# Reading a nanobody interface on an EthD domain

A long, positively charged arginine projects from a helix at the site we are studying. It belongs to our target, an EthD domain-containing protein from Hyphomicrobiales, and the binder is a nanobody (VHH).

Target sequence: MARMVVIYPTPENVEAFDRHYFEIHVPLAKKIPGLRKYEVSDGPIATPVGPSSIHRIGTLHFDDLAAIKKAFASPEGQAAAADRRLFAPDDSGVQMFLFDDRDV

Starting binder: QVQLQESGGGLVQPGGSLRLSCAASGFTVDKYAMSWVRQAPGEGREWVSDISGYLDITWYADSVKGRFTIARDNVKNTLYLLMDSLKSDDTAVYYCARIDNDLLFGRRPAYWGQGTQVTVSS

Here is the predicted structure of the unmutated complex.
């Protein structure tokens, strides 16, 4: 299994972010081919030492890294990536991580 | 040590084509997001195109969409910008850059090449 984790820092306008994210971005992302599961954090994100500066964490599950690569080469993947830049521009502090996982 | 060297610029007539190259050393081009940025005389730097690391997601400025193509060759460890239907407004120094993911500042250009001049004139 592999996953893509997207970490969004708290935006200046949380209500506008959430409206766009759930009304526009999530439906676009659900069209991505090979997507097995899409999870998003619900409510405030805590840390062991206090509140975080992170508003939303999304996790997209795929069969492997090759499946992620193929998914984002597709028109649907390109559309989701383009939409991400609209509500969470590259300079907003958004972070994305891609990795294979295994049980230990 | 990370180095980027652009080449392939030159003088071309309107409607012409060029392929710019950015030879990379000290890292592999398929593992990092890479960018093309241009600077016309007396102007600030203008973003042209990005390609993501691993995923091959591509983005283009509206001014070049449909005319330019960003690509990379992992065997030659080289980033390309294929420019078609060139116009006088495309005249600029073109830079390639490696984009790093910084946990504090997000994605930012970390290493730049020296640039290659593209001149489009009749």

All structures and binding outcomes here come from computation, not measurement. Residues are numbered sequentially along each chain, not by an antibody scheme. Each round mutates the template, meaning the best design so far, within its binding loops (CDR1, CDR2 and CDR3).

## Round 1

What happens to affinity when p.Ile57Val is introduced into CDR2?

Prediction: Affinity rises, and this variant becomes the template.

The starting binder cannot be placed reliably on the target, whereas Val57 settles against target Phe72 and Ala81. Valine is one carbon smaller than isoleucine and may fit this hydrophobic, helical patch more easily.

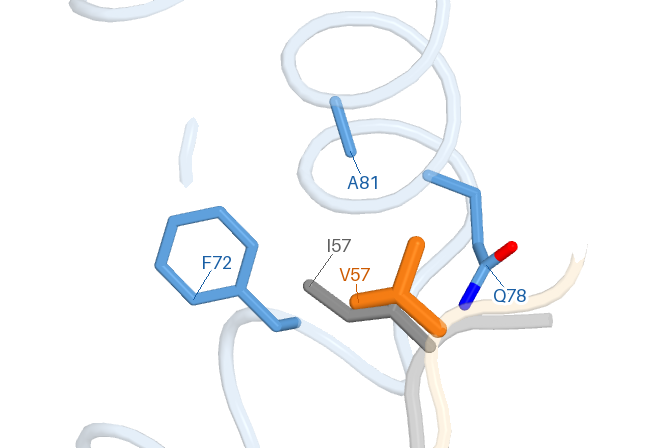
The p.Ile57Val mutation, with the old side chain gray, the new one orange, and target Phe72, Gln78 and Ala81 blue. The close-ups each come from a single predicted structure, whose polar contacts are dashed; a bond that most other predictions lack is treated as absent in the text.

## Round 2

Does p.Trp59Tyr, in CDR2, do anything to binding?

Prediction: Not really; it is about neutral, and the template stays.

Both side chains rest on target Ala81 and Arg85, suggesting that one aromatic residue can stand in for the other.

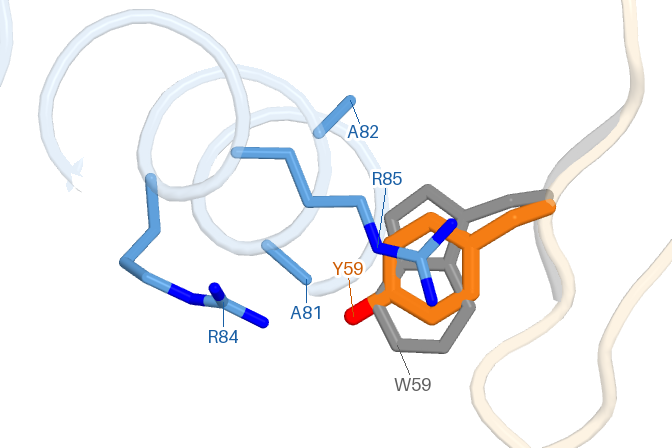
The p.Trp59Tyr mutation with target Ala81, Ala82, Arg84 and Arg85.

## Round 3

Is it true that p.Val57Trp would impair recognition of the target?

Prediction: True, and severely.

Valine's packing on target Phe72 and Ala81 gives way to an uncertain placement. Since valine also outranks isoleucine, space here is probably tight.

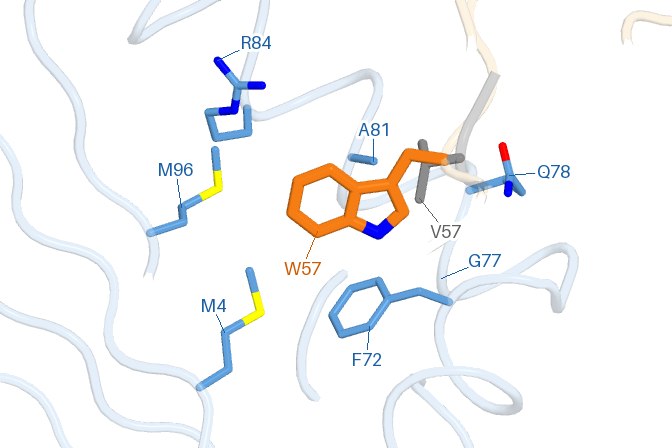
The p.Val57Trp mutation among target residues including Phe72, Gln78 and Ala81.

## Round 4

If your budget covers only improved binders, does p.Asp50Gln in CDR2 qualify?

Prediction: It doesn't; binding goes down.

Binder Asp50 forms a salt bridge with target Arg85, despite lying near the like-charged target Asp90. Neutral glutamine only grazes both, so the bridge seems to be worth more than relief from repulsion.

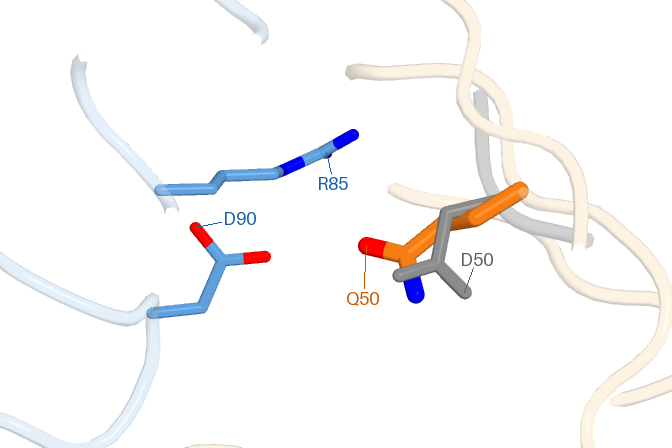
The p.Asp50Gln mutation with target Arg85 and Asp90.

## Round 5

Should p.Tyr54Gly + p.Leu103Ser, in CDR2 and CDR3, go into affinity maturation?

Prediction: No; the pair seems to undermine binding badly.

In the template, Tyr54 lies against target Leu65 and Leu98, while Leu103 just brushes target Gln95. The variant has no dependable pose. Losing the ring's hydrophobic packing is a plausible cause, but neither mutation is tested alone.

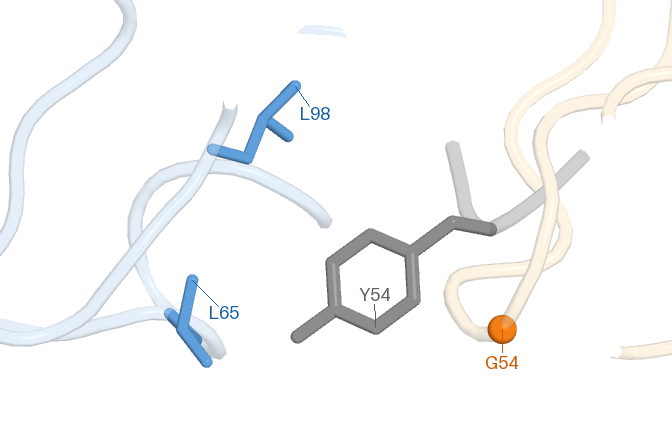
The p.Tyr54Gly mutation with target Leu65 and Leu98.

## Round 6

Where does p.Tyr54Arg stand relative to the template in binding?

Prediction: Far behind.

Arginine brings a charge to where tyrosine covers target Leu65 and Leu98, and the binder's position becomes unclear. These leucines probably prefer a less polar partner.

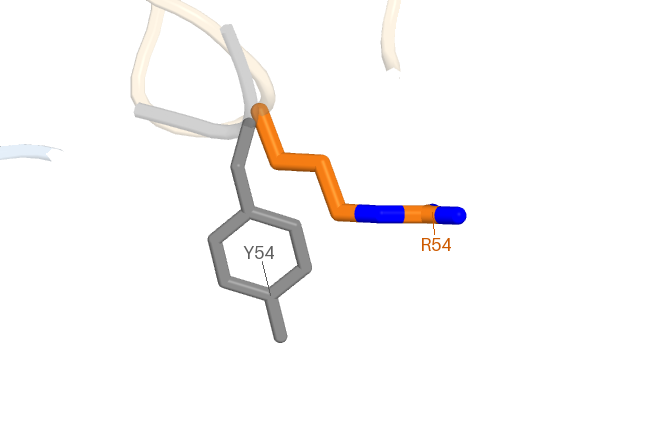
The p.Tyr54Arg mutation, with the old binder laid onto the new pose and no target residue near enough to draw.

## Round 7

What happens to affinity with p.Asp56Glu + p.Val57Tyr in CDR2?

Prediction: Affinity falls sharply.

Binder Asp56 only skims target Gln78, while Val57 sits on target Phe72 and Ala81. With both enlarged, no convincing complex emerges. Crowding at position 57 would agree with round 3, though glutamate may contribute.

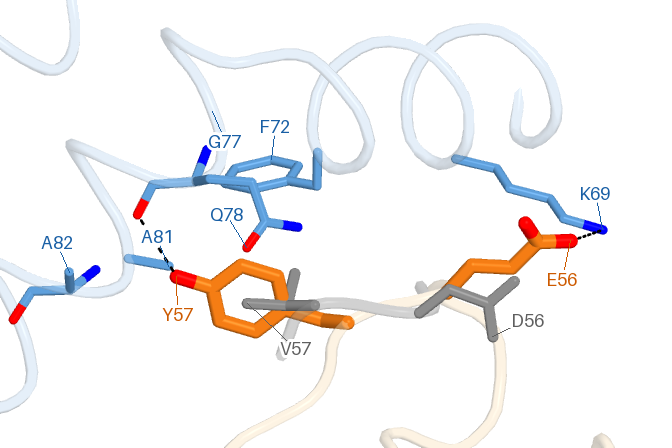
The p.Asp56Glu + p.Val57Tyr pair among target residues including Phe72, Gln78 and Ala81.

## Round 8

Does p.Leu55Thr + p.Val57Lys, in CDR2, affect binding at all?

Prediction: Yes, it weakens it greatly.

Binder Leu55 nestles among target Ile68, Lys69, Phe72 and Leu98, sharing Phe72 with binder Val57. The variant cannot be placed with confidence, perhaps because polar and charged side chains are costly to bury on this oily surface.

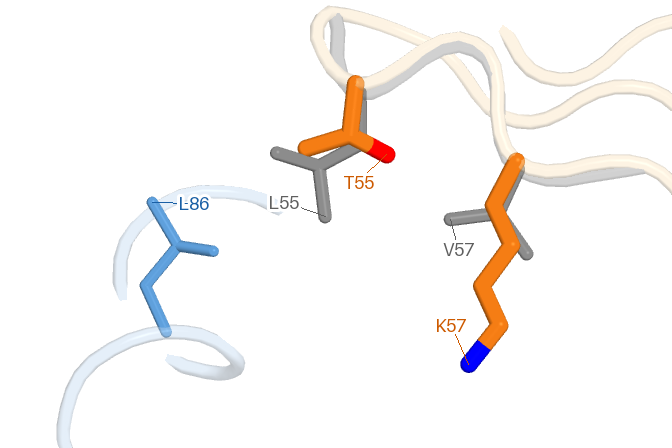
The p.Leu55Thr + p.Val57Lys pair with target Leu86, the old binder overlaid on the new pose.

## Round 9

Is it true that p.Tyr54Phe + p.Trp59Tyr would impair recognition?

Prediction: Not true; recognition stays steady, and the template is unchanged.

Phe54 keeps tyrosine's contacts with target Leu65 and Leu98 and adds Lys69, while Tyr59 still meets target Ala81 and Arg85. Keeping both positions aromatic appears to preserve the fit.

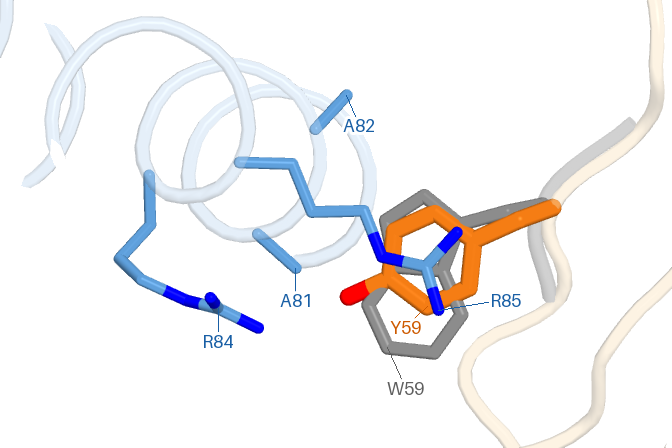
The p.Trp59Tyr mutation beside target Ala81, Ala82, Arg84 and Arg85.

## Round 10

With funds only for stronger binders, does p.Leu55Tyr + p.Trp59Glu qualify?

Prediction: It doesn't; binding drops steeply.

No reliable pose remains. Tyrosine may be too bulky for leucine's place by target Ile68 and Phe72, and glutamate lacks the ring that covers target Ala81 and Arg85. Either could be responsible.

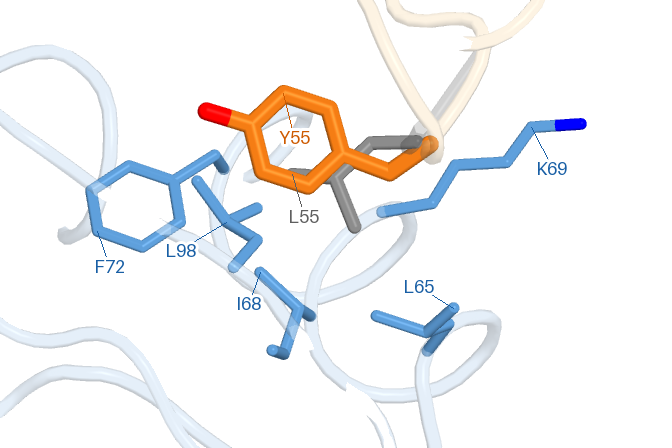
The p.Leu55Tyr mutation with target Leu65, Ile68, Lys69, Phe72 and Leu98, the old binder overlaid on the new pose.

## Round 11

Should p.Trp59Leu be carried into affinity maturation?

Prediction: No; it seems to damage binding severely.

Tryptophan's contact with target Ala81 and Arg85 gives way to an unsettled pose. Hydrophobicity alone seems insufficient, perhaps because a flat ring lies better along arginine.

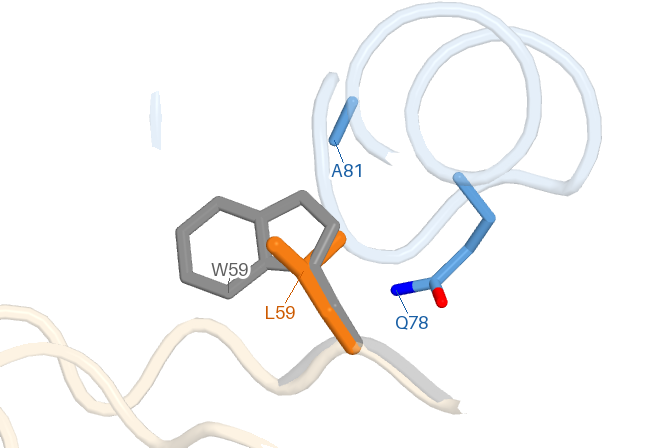
The p.Trp59Leu mutation with target Gln78 and Ala81, the old binder overlaid on the new pose.

## Round 12

Where does p.Trp59Asp rank against the template?

Prediction: Behind it.

Aspartate could in principle pair with target Arg85, but the model finds no trustworthy arrangement. Opposite charge apparently cannot replace the ring's packing on target Ala81 and Arg85.

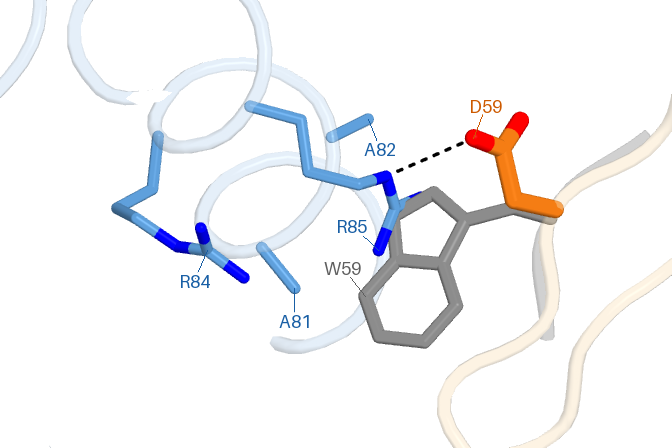
The p.Trp59Asp mutation with target Ala81, Ala82, Arg84 and Arg85.

## Round 13

How does affinity respond to p.Trp59Gln?

Prediction: Affinity falls.

Glutamine touches target Arg85 and hydrogen-bonds to it, and binder Arg107 no longer sits near that like charge. However, the contact with target Ala81 disappears. Broad aromatic packing seems to outweigh those polar gains.

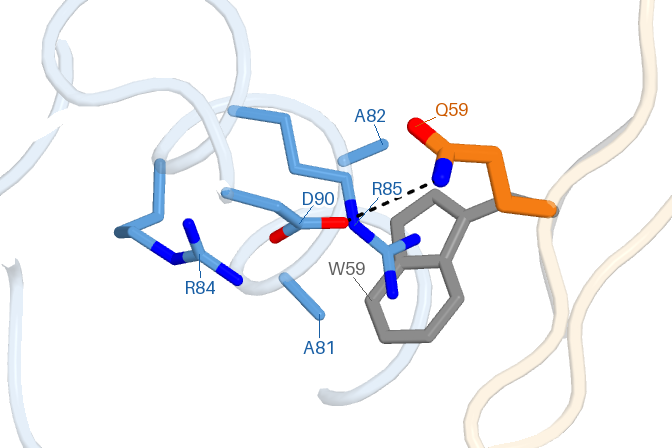
The p.Trp59Gln mutation among target residues including Ala81, Arg85 and Asp90.

## Round 14

Does p.Asp50Trp + p.Trp59Ile make any difference to binding?

Prediction: Yes, it makes it much weaker.

The pair removes both the salt bridge and the ring that engage target Arg85, leaving the pose uncertain. Earlier rounds suggest that each loss could matter.

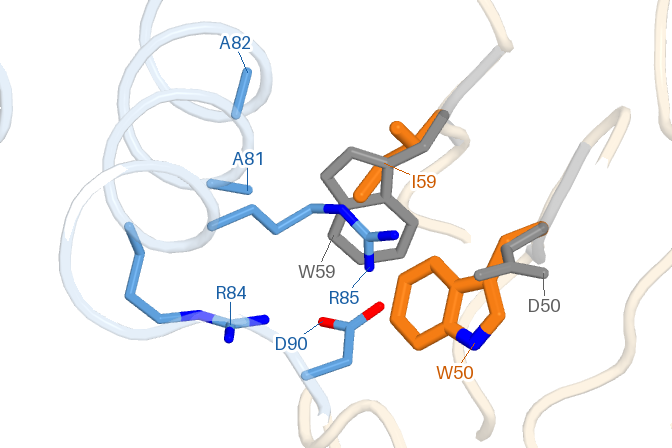
The p.Asp50Trp + p.Trp59Ile pair among target residues including Ala81, Arg85 and Asp90.

## Round 15

Is it true that p.Lys31Asp, in CDR1, would impair recognition?

Prediction: Not true; recognition improves, and Asp31 joins Val57 in the template.

Neither lysine nor aspartate touches the target consistently, so contacts do not explain the gain. A longer-range effect of reversing the charge is one possibility.

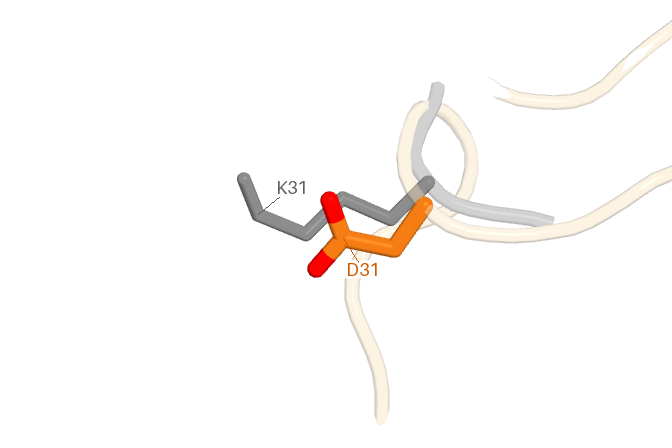
The p.Lys31Asp mutation, with no target residue near enough to draw.

## Round 16

If you can afford only improvements, does p.Leu103Val in CDR3 qualify?

Prediction: It doesn't; binding is flat, and Leu103 stays.

In this template neither side chain makes lasting contact with the target, which may be why shortening it matters little.

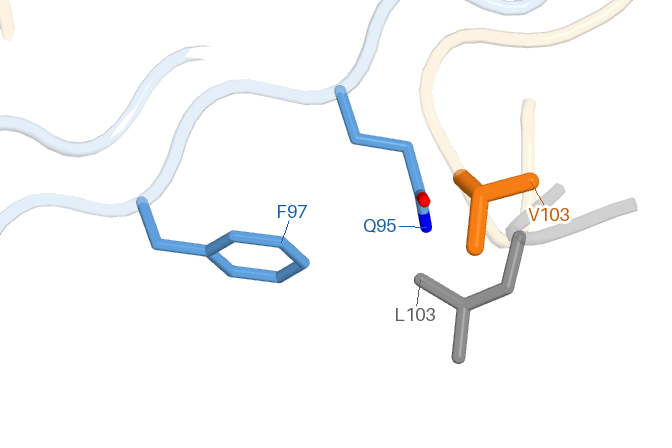
The p.Leu103Val mutation with target Gln95 and Phe97.

## Round 17

Should p.Tyr54Phe + p.Gly106Arg, in CDR2 and CDR3, go into affinity maturation?

Prediction: Yes; the pair seems to boost binding and enters the template.

Here Tyr54 touches target Lys69 and Leu98, and Phe54 adds target Leu65. Arg106 leans on target Asp91, where glycine has no steady partner. Nearby, binder Phe105 gains contact with target Gln95, and binder Arg107 forms a backbone-to-backbone hydrogen bond with target Asp90, although it also approaches the like-charged target Arg84.

A better-seated CDR3 is a reasonable explanation, but neither mutation is tested alone, so the credit belongs to the pair.

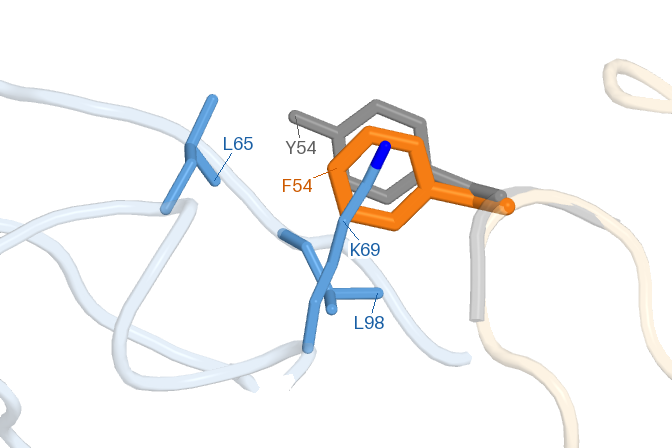
The p.Tyr54Phe mutation with target Leu65, Lys69 and Leu98.

## Round 18

Where does p.Phe105Asn, in CDR3, stand relative to the template?

Prediction: Level with it, so Phe105 stays.

Both side chains lie against target Gly93 and Gln95, suggesting that this contact does not require a ring.

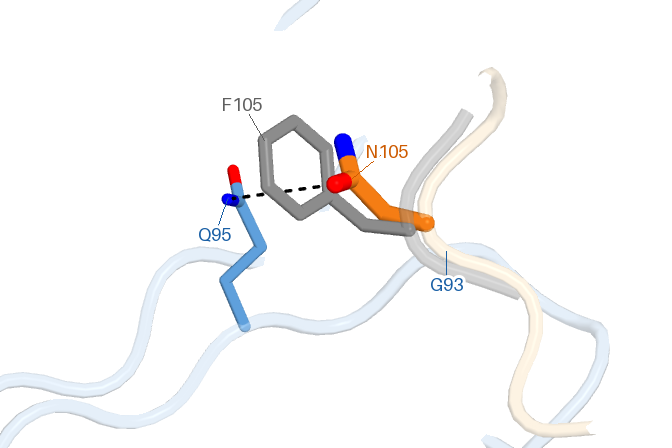
The p.Phe105Asn mutation with target Gly93 and Gln95.

## What this target wants from a binder

The best design comes from round 17 and carries p.Lys31Asp + p.Tyr54Phe + p.Ile57Val + p.Gly106Arg. It is predicted to bind far better than the start, with moderate confidence in the modelled interface.

Final binder: QVQLQESGGGLVQPGGSLRLSCAASGFTVDDYAMSWVRQAPGEGREWVSDISGFLDVTWYADSVKGRFTIARDNVKNTLYLLMDSLKSDDTAVYYCARIDNDLLFRRRPAYWGQGTQVTVSS

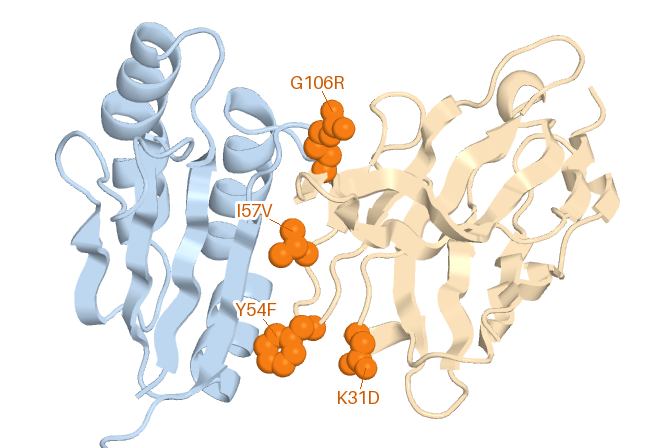
The final complex, with the target pale blue, the binder pale orange and side chains that differ from the start as orange spheres.

CDR2 carries most of the interface. Against the target's Leu65, Ile68, Phe72, Ala81 and Leu98, the predictions favor an aromatic residue at binder position 54, leucine at 55 and a compact valine at 57, although Leu55 is only ever changed alongside another residue. Binder Asp56 and Thr58 add backbone hydrogen bonds to target Gln78.

Around target Arg85, they favor aspartate at binder position 50 for a salt bridge and tryptophan or tyrosine at 59 for packing. Elsewhere on the binder they favor Asp31 and, together with Phe54, an Arg106 that reaches the target loop at Asp91. Binder positions 103 and 105 tolerate valine and asparagine, respectively.

The predictions argue against bulk at binder position 57, positive charge facing the hydrophobic patch, losing the Asp50 salt bridge, and giving up the ring at 54 or 59.